Target: a DUF2087 domain-containing protein from Lactobacillales.

Target sequence: MDITGSFKDSRLQVILRKQKAKEALFEALIDRFEFGRDYSEKEVNEVLAAVYNDYAILRRYLVDTGRLGRDPYGQHYWRAEKKD

Starting binder: QNESEEAIRRFARALEKLFEDFQRRVEEIRRKGNDDDAKLTAEIFLVAAYDAIVDELDRAKDNNPNIDEKEALKAADNFSDKAEKIFEDFVAQ

Co-folded model of the target and the binder:
Amino acid sequence: MDITGSFKDSRLQVILRKQKAKEALFEALIDRFEFGRDYSEKEVNEVLAAVYNDYAILRRYLVDTGRLGRDPYGQHYWRAEKKD
Amino acid sequence: QNESEEAIRRFARALEKLFEDFQRRVEEIRRKGNDDDAKLTAEIFLVAAYDAIVDELDRAKDNNPNIDEKEALKAADNFSDKAEKIFEDFVAQ
């Protein structure tokens, strides 16, 4: 990679490092959840709180990336099955 | 009056503070243990450190549009490399 020397390139490179770190984090984090189990939001929070105080942001990331499913009211969470 | 050089110094100092804070947080976790929970927590800190670097890049450009972009790139890249090495060393324990 030989594109350097611009402010946008520096920003993009840092963003790419962040995304790689987030992908690795979420892959390891979702392995703490059992397939086929119904979790309440409190139970999800307890699993995530063992890792980090701000568990709500972790929960949102897992939902937004499709790793954790939830009903529209947040009463039921489940580990999403692998697609294809 | 060298506003670009001063802007780079402020940016570099802000990154140094972010690095010292990241290093301190990883060291605090290491003292408590290095199990799988601690390794995930350290990775959260790494993600947060990268996010903070992006914020500092944006702030530096906004505050000083004439900032030397090559020097800012070098500073951000150096910080990213150092933070990644600290994390990798922690995970390898």
């Amino acid at each position: 990679m030989d594109i350097t020397g611009s402010f946008k390139d520096s920003r993009l490179q840092v963003i790419l490092r962040k995304q790689k770190a987030k992908e690795a984090l979420f892959e390891a984090l979702i392995d703490r959840f059992e397939f086929g189990r119904d979790y309440s939001e409190k139970e999800v929070n307890e699993v995530l709180a063992a890792v980090y105080n701000d568990y709500a942001i972790l929960r949102r990331y897992l939902v937004d990336t499709g790793r954790l499913g939830r009903d529209p009211y947040g009463q039921h969470y489940w580990r999403a099955e692998k697609k294809d | 009056q060298n506003e670009s050089e001063e802007a780079i110094r402020r940016f570099a100092r802000a990154l140094e503070k972010l690095f010292e804070d990241f290093q301190r947080r990883v060291e605090e976790i290491r003292r408590k243990g290095n199990d799988d929970d601690a390794k995930l927590t350290a990775e959260i800190f790494l993600v947060a450190a990268y996010d903070a670097i992006v914020d500092e890049l944006d702030r530096a450009k906004d505050n000083n549009p004439n900032i030397d972009e090559k020097e800012a790139l070098k500073a951000a890249d150096n910080f990213s490399d150092k933070a990644e090495k600290i994390f990798e060393d922690f995970v390898a324990q």

All structures and binding changes described here are computer predictions, not measurements.

## Step 1: Along helix 2

How does I44L + L46N + D58Y compare with the starting binder, our baseline?

Prediction: The combination is severely damaging, so the baseline stays. Binder Ile44 sits against target Leu25, Tyr52 and Leu58, Leu46 only grazes target Ala21, and Asp58 forms a salt bridge with target Arg11. Tyrosine removes that charge and leucine reshapes a hydrophobic contact, but the variant has no reliable placement on the target to show which matters.

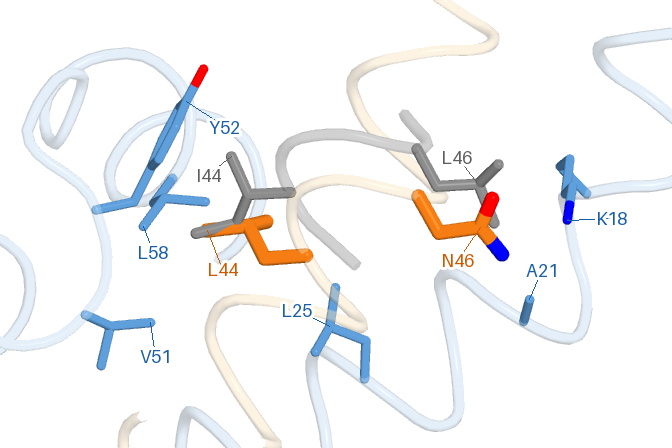
I44L and L46N near target Ala21, Leu25, Tyr52 and Leu58, with old side chains gray, new ones orange and target residues blue. Only one of the repeated predictions is pictured each time, with dashes for its possible hydrogen bonds; the text follows the consensus of the predictions, so the two can differ.

## Step 2: Acidic side chains

What does D58E + E69K do?

Prediction: It is strongly damaging and is dropped. Glu58 keeps the charge that pairs with target Arg11, while Lys69 reverses the charge of a helix 3 residue that hydrogen-bonds to the backbone of target Phe7. Repulsion from this arginine-bearing surface is plausible, though the modelled complex is too uncertain to confirm it.

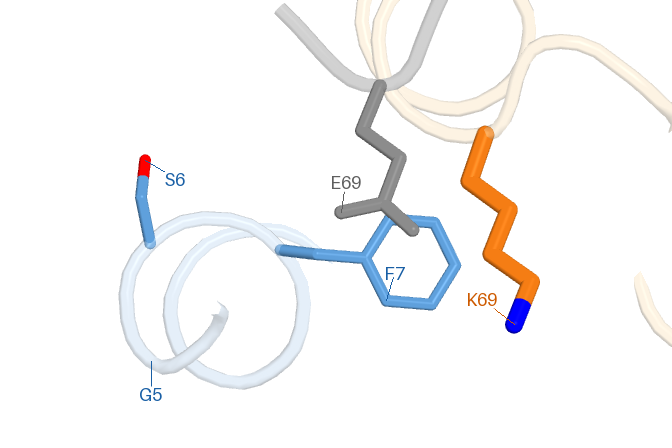
E69K beside target Gly5, Ser6 and Phe7.

## Step 3: Positions 50 and 58

How does Y50T + D58L fare?

Prediction: The pair does severe damage, and no dependable pose emerges. In the baseline, binder Tyr50 spans target Val14, Arg17, Lys18 and Ala21. Threonine is probably too short to cover that patch, and binder Leu58 cannot form a salt bridge with target Arg11.

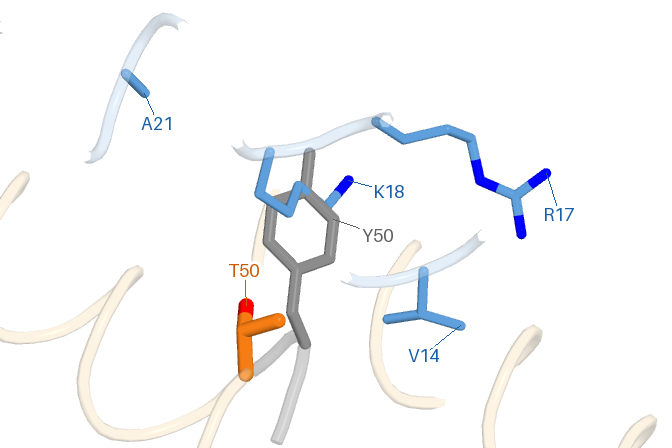
Y50T with target Val14, Arg17, Lys18 and Ala21.

## Step 4: Both contact helices

What follows from D37E + L46Y + L73I?

Prediction: This set is also heavily damaging, leaving the binder's position unresolved. Glutamate lengthens the partner of target Arg32, tyrosine adds bulk near target Ala21, and isoleucine changes the branching beside target Ser10. The original contacts do not single out a cause.

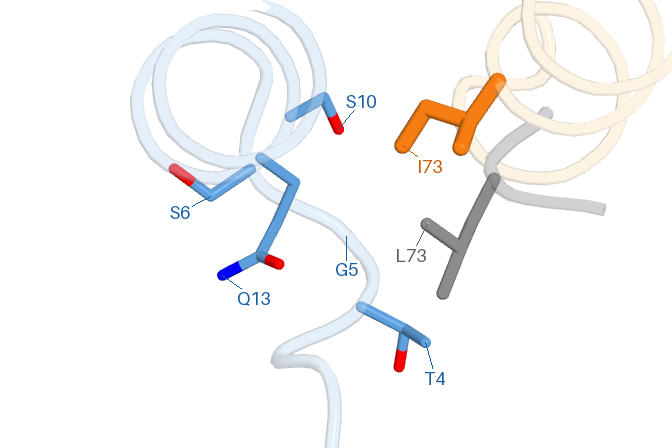
L73I near target Gly5, Ser6, Ser10 and Gln13.

## Step 5: Helix 2 and the following loop

What is the effect of E43F + D58E + N66D?

Prediction: The combination is advantageous and becomes the baseline. Binder Glu43 lay against target Ala24 and Leu25; Phe43 covers these and Ala21, a nonpolar patch that plausibly suits a ring better than a charge. Position 58 loses its salt bridge to target Arg11, and loop residue 66 has no lasting contact before or after.

The binder also shifts, bringing its Asp37, Thr41 and Ile44 against target Val51 while loosening some packing elsewhere. No substitution can take sole credit, but Glu58, shared with step 2, is evidently not always harmful.

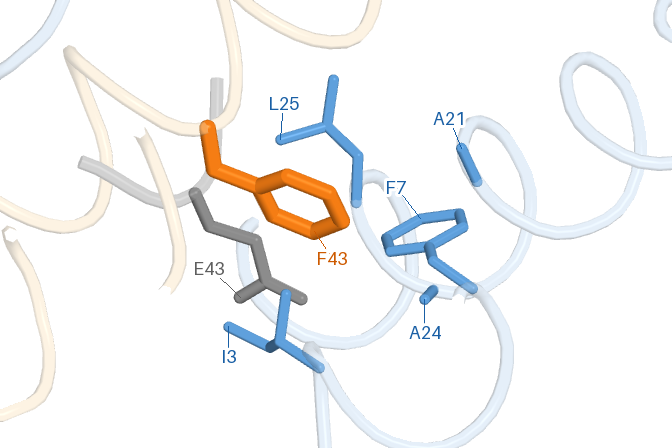
E43F with target Ala21, Ala24 and Leu25.

## Step 6: Positions 45, 61 and 69

How does the new baseline respond to F45H + K61L + E69K?

Prediction: The damage is severe, with no trustworthy pose. Binder Phe45 rests on target Tyr52, and the more polar histidine may serve that contact poorly. Binder Lys61 and Glu69 have no stable target contacts in this baseline, although the charge reversal at 69 recurs from step 2.

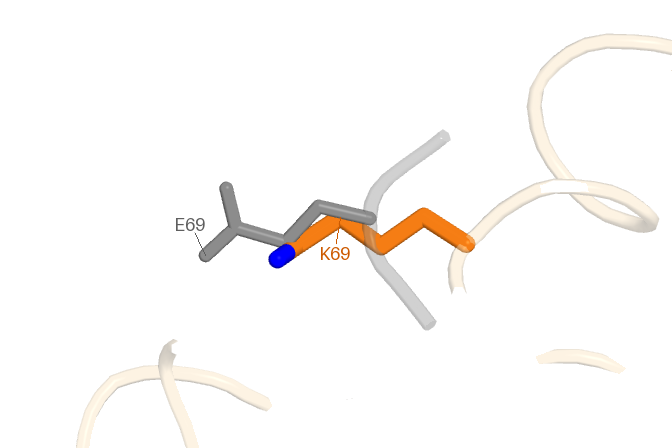
E69K, with the variant laid onto the earlier design's pose and no target residue close enough to draw.

## Step 7: Two aspartates

What happens with D37H + D81N?

Prediction: The pair is highly damaging and is discarded. Binder Asp37 and Asp81 form salt bridges with target Arg32 and Arg17, respectively. Both replacements give up the negative charge, which may explain why the binder finds no convincing placement.

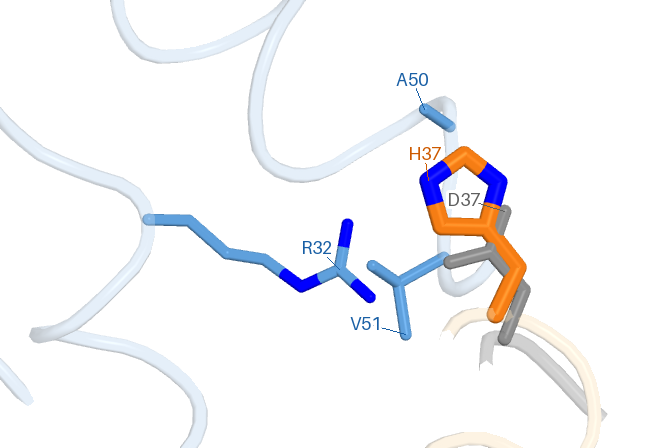
D37H near target Arg32, Ala50 and Val51.

## Step 8: Serine, leucine and threonine

Where does T41S + K61L + L73T lead?

Prediction: This set is advantageous and is carried forward. Binder Ser41 keeps threonine's hydrogen bond to the backbone of target Val51, though not its packing. Positions 61 and 73, previously without stable contacts, now engage: Leu61 lies against target Arg11, and Thr73 against target Ser10 and Arg11.

Removing a lysine near an arginine may ease repulsion, but the contributions cannot be separated. K61L also appeared in step 6, so a substitution's company matters.

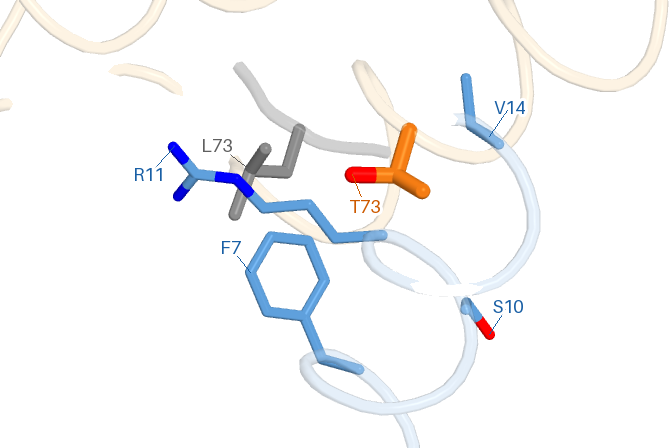
L73T with target Phe7, Ser10, Arg11 and Val14.

## Step 9: Neighbouring aromatics

What does F43W + I44Y + E69Q bring?

Prediction: It is strongly damaging, so the step 8 baseline stands. Binder Trp43 trades target Ala21 for Ala28, and Tyr44 trades target Val51 for Leu58. Gln69 gains a contact with target Phe7, but binder Asp37 slips off target Val51. The larger rings may disturb how helix 2 is seated.

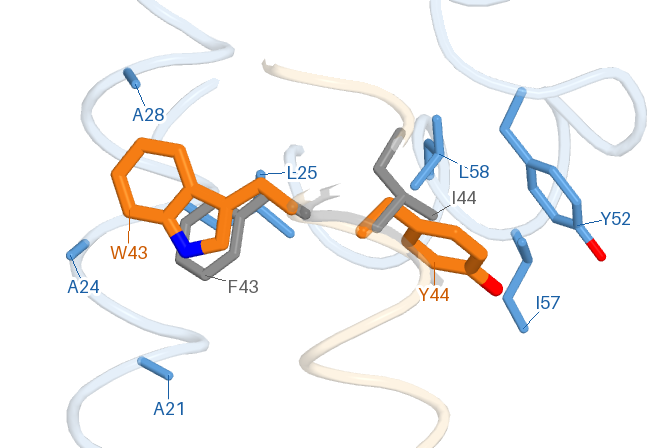
I44Y and F43W among target Ala24, Leu25, Ala28, Tyr52 and Leu58.

## Step 10: Phenylalanine and methionine

How does I44F + F45M + E69M compare?

Prediction: Severe damage results. Binder Phe44, like tyrosine, reaches target Leu58 but leaves Val51. Met45 loses the contact with target Tyr52, and position 69 remains unengaged. Binder Asp77 also loses its salt bridge to target Arg17, suggesting a disturbance that spreads to helix 3.

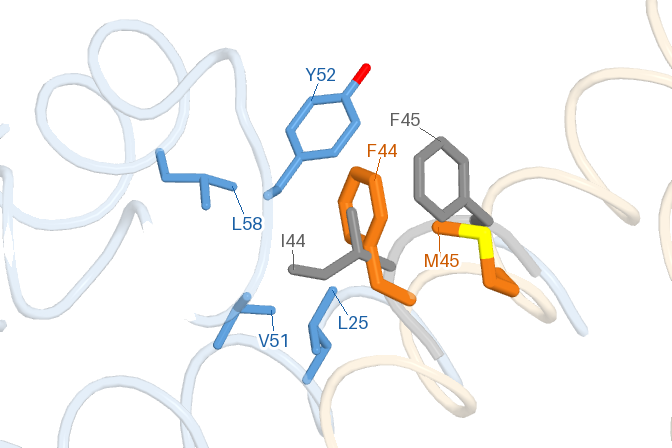
I44F and F45M near target Leu25, Val51, Tyr52 and Leu58.

## Step 11: Positions 50, 70 and 81

What comes of Y50P + K70L + D81E?

Prediction: The set is very damaging and yields no credible pose. Proline lacks the backbone NH that a helix needs, so it may distort helix 2 while removing tyrosine's packing on target Arg17, Lys18 and Ala21. Binder Lys70 has no regular contact to lose, and Glu81 retains the charge that pairs with target Arg17.

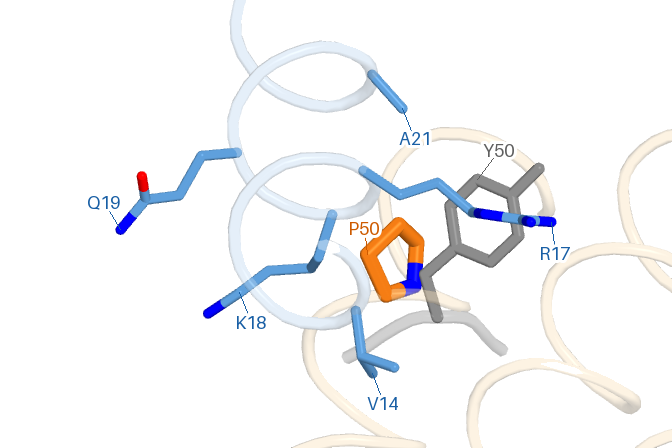
Y50P near target Arg17, Lys18 and Ala21, with the variant laid onto the earlier design's pose.

## Step 12: Positions 43, 64 and 73

How does F43K + N64F + T73L turn out?

Prediction: It proves heavily damaging. Binder Lys43 keeps only target Leu25 from the ring's patch, again suggesting that charge suits this site poorly. Loop residue 64 stays out of contact. Leu73 adds target Phe7 to its neighbours, but binder Leu40 loses its packing on target Arg32.

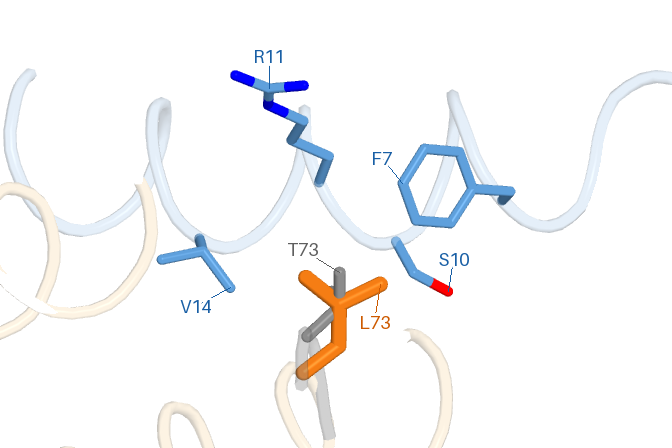
T73L with target Phe7, Ser10 and Arg11.

## Step 13: Redistributing charge

What is the outcome of D37W + T73E + E84Q?

Prediction: These substitutions are severely damaging together. Binder Trp37 gives up the salt bridge to target Arg32 and only brushes Ala50 and Val51. Glu73 moves from target Ser10 and Arg11 to Leu12, while Gln84 reduces a salt bridge with target Arg17 to a hydrogen bond. Binder Asp77 and Ser80 also let go of that arginine, so weakened charge pairing is a likely contributor.

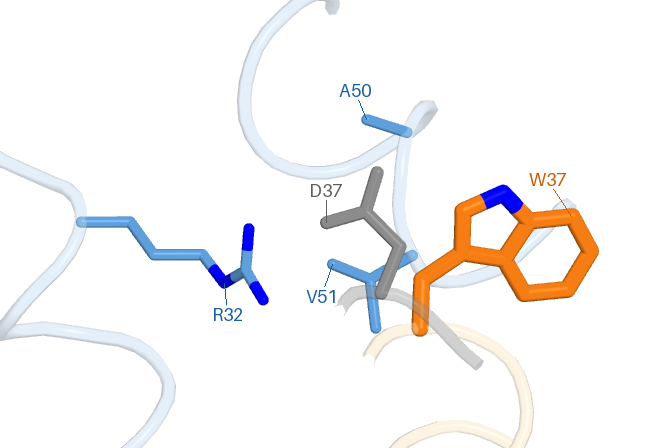
D37W beside target Arg32, Ala50 and Val51.

## Step 14: Aliphatic side chains

What does I44V + T73L change?

Prediction: The pair is damaging, though less so than the preceding sets, and is not kept. Binder Val44, a carbon shorter than isoleucine, retains target Leu25 and Tyr52 but loses Val51. Leu73 exchanges target Ser10 for Phe7. Either change could loosen the fit.

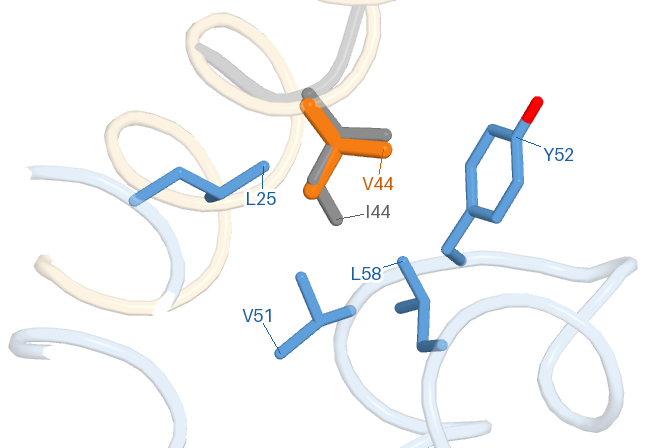
I44V with target Leu25, Val51, Tyr52 and Leu58.

## Step 15: Positions 43, 45 and 73

How does the binder take F43T + F45I + T73P?

Prediction: The effect is strongly damaging. Binder Thr43 touches only target Leu25, and Ile45 loses target Tyr52, so both positions cover less than their rings did. Pro73 lies against target Ser6, Phe7 and Ser10 and may strain helix 3, where binder Asp77 loses its salt bridge to target Arg17.

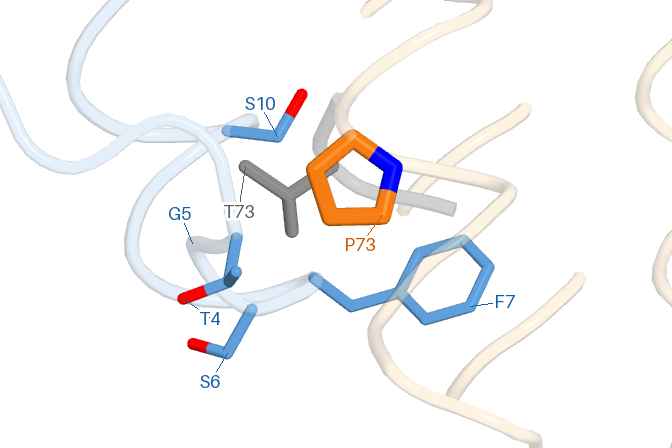
T73P near target Ser6, Phe7 and Ser10, with the old binder laid onto the new pose.

## Step 16: Positions 50 and 80

What results from Y50M + S80F?

Prediction: The pair is advantageous and replaces the baseline. Binder Met50 preserves tyrosine's contacts with target Arg17, Lys18 and Ala21. Phe80 gives up serine's backbone hydrogen bond to target Arg17 but packs against both that residue and Val14. Flexible methionine and the new ring may jointly cover this stretch better, since arginine and lysine offer nonpolar stems as well as charged tips.

Elsewhere, binder Asp51 gains a salt bridge to target Lys22, Leu57 meets target Val14, and Thr73 hydrogen-bonds to target Ser10, although binder Phe43 leaves target Ala21.

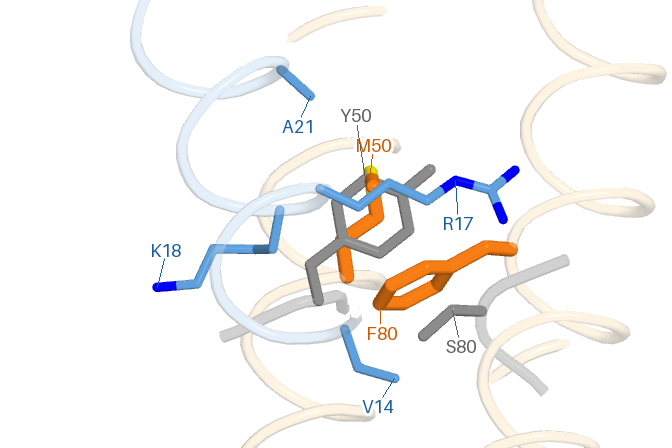
Y50M and S80F with target Val14, Arg17, Lys18 and Ala21.

## Step 17: Positions 44, 47 and 58

How does I44L + V47F + E58I measure up?

Prediction: It is highly damaging and is set aside. Binder Leu44 keeps isoleucine's contacts and adds target Leu58, while Ile58 loses a marginal contact with target Ile15. Phe47 swaps target Ala21 for Lys18, and binder Asp51 loses its bridge to target Lys22. The ring may crowd that pairing.

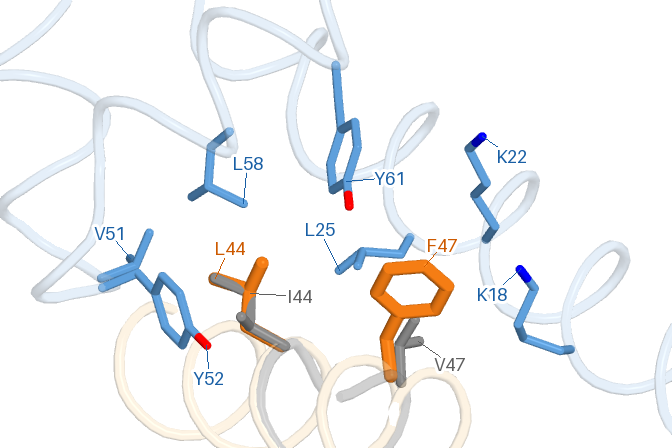
I44L and V47F among target Lys18, Lys22, Leu25, Tyr52 and Leu58.

## Step 18: Positions 44, 47 and 57

What about I44Y + V47F + L57I?

Prediction: Again the damage is severe. Binder Tyr44 leaves target Val51 for Leu58, Phe47 loses target Ala21, and Ile57 simply maintains the contact with target Val14. The bridge from binder Asp51 to target Lys22 disappears in both Phe47 variants, consistent with crowding.

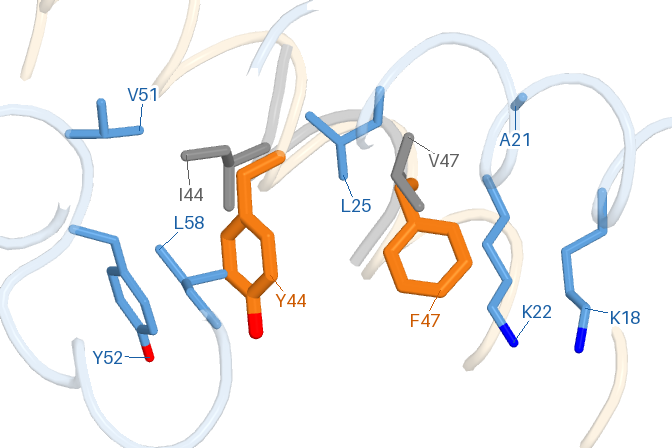
I44Y and V47F near target Ala21, Lys22, Leu25, Val51 and Tyr52.

## Step 19: Bulk and charge

What does I44W + V47E + F80K produce?

Prediction: The combination is severely damaging, with no well-defined complex. Tryptophan may overfill the site by target Leu25 and Tyr52, glutamate puts charge where valine met target Ala21 and Leu25, and lysine brings a positive charge toward target Arg17. Any of these could contribute.

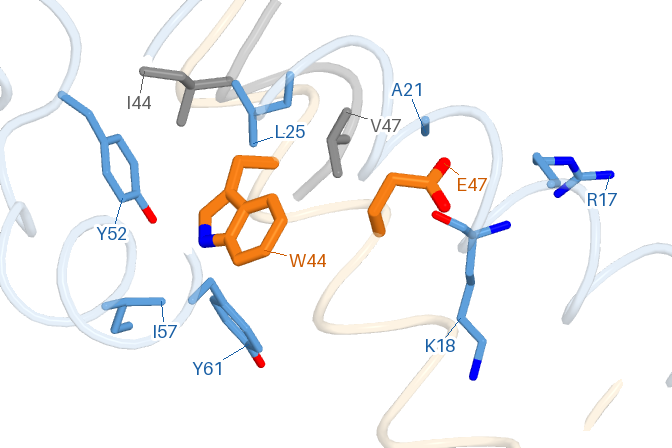
I44W and V47E near target Lys18, Ala21, Leu25 and Tyr52.

## What the predictions favor

The best design is the step 16 baseline, carrying T41S + E43F + Y50M + D58E + K61L + N66D + L73T + S80F. It has a confidently modelled interface and is predicted to bind far better than the starting binder.

Final binder: QNESEEAIRRFARALEKLFEDFQRRVEEIRRKGNDDDAKLSAFIFLVAAMDAIVDELERALDNNPDIDEKEATKAADNFFDKAEKIFEDFVAQ

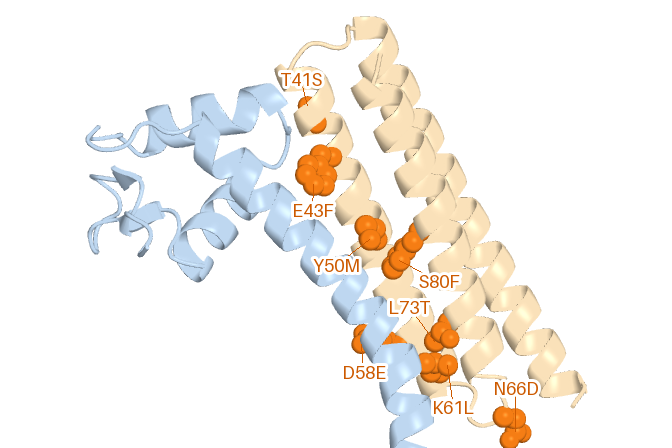
The whole final complex, with the target pale blue, the binder pale orange and side chains that differ from the start as orange spheres.

The predictions favor a hydrophobic centre on binder helix 2: Leu40, Phe43, Ile44, Phe45 and Val47 cover the target surface around Ala24, Leu25, Val51 and Tyr52. Further along, binder Met50, Leu57, Leu61 and Phe80 supply nonpolar packing on target Val14 and the basic side chains around it. Small hydroxyl residues suit binder positions 41 and 73, hydrogen-bonding to the target's Val51 backbone and Ser10, respectively.

The target's positive charges call for acidic partners. Binder Asp37 pairs with target Arg32, Asp51 with target Lys18 and Lys22, Asp62 and Glu69 with target Arg11, and Asp77, Asp81 and Glu84 with target Arg17.

Because substitutions always came in groups, the cautions are inferences. The predictions argue against losing the acids at binder positions 37 and 69, putting charged or small residues at 43, replacing Phe45, enlarging Val47, or placing proline in the contact helices. Isoleucine looks the safest choice at 44, where every variant with a smaller, larger or differently branched side chain is predicted to be damaging.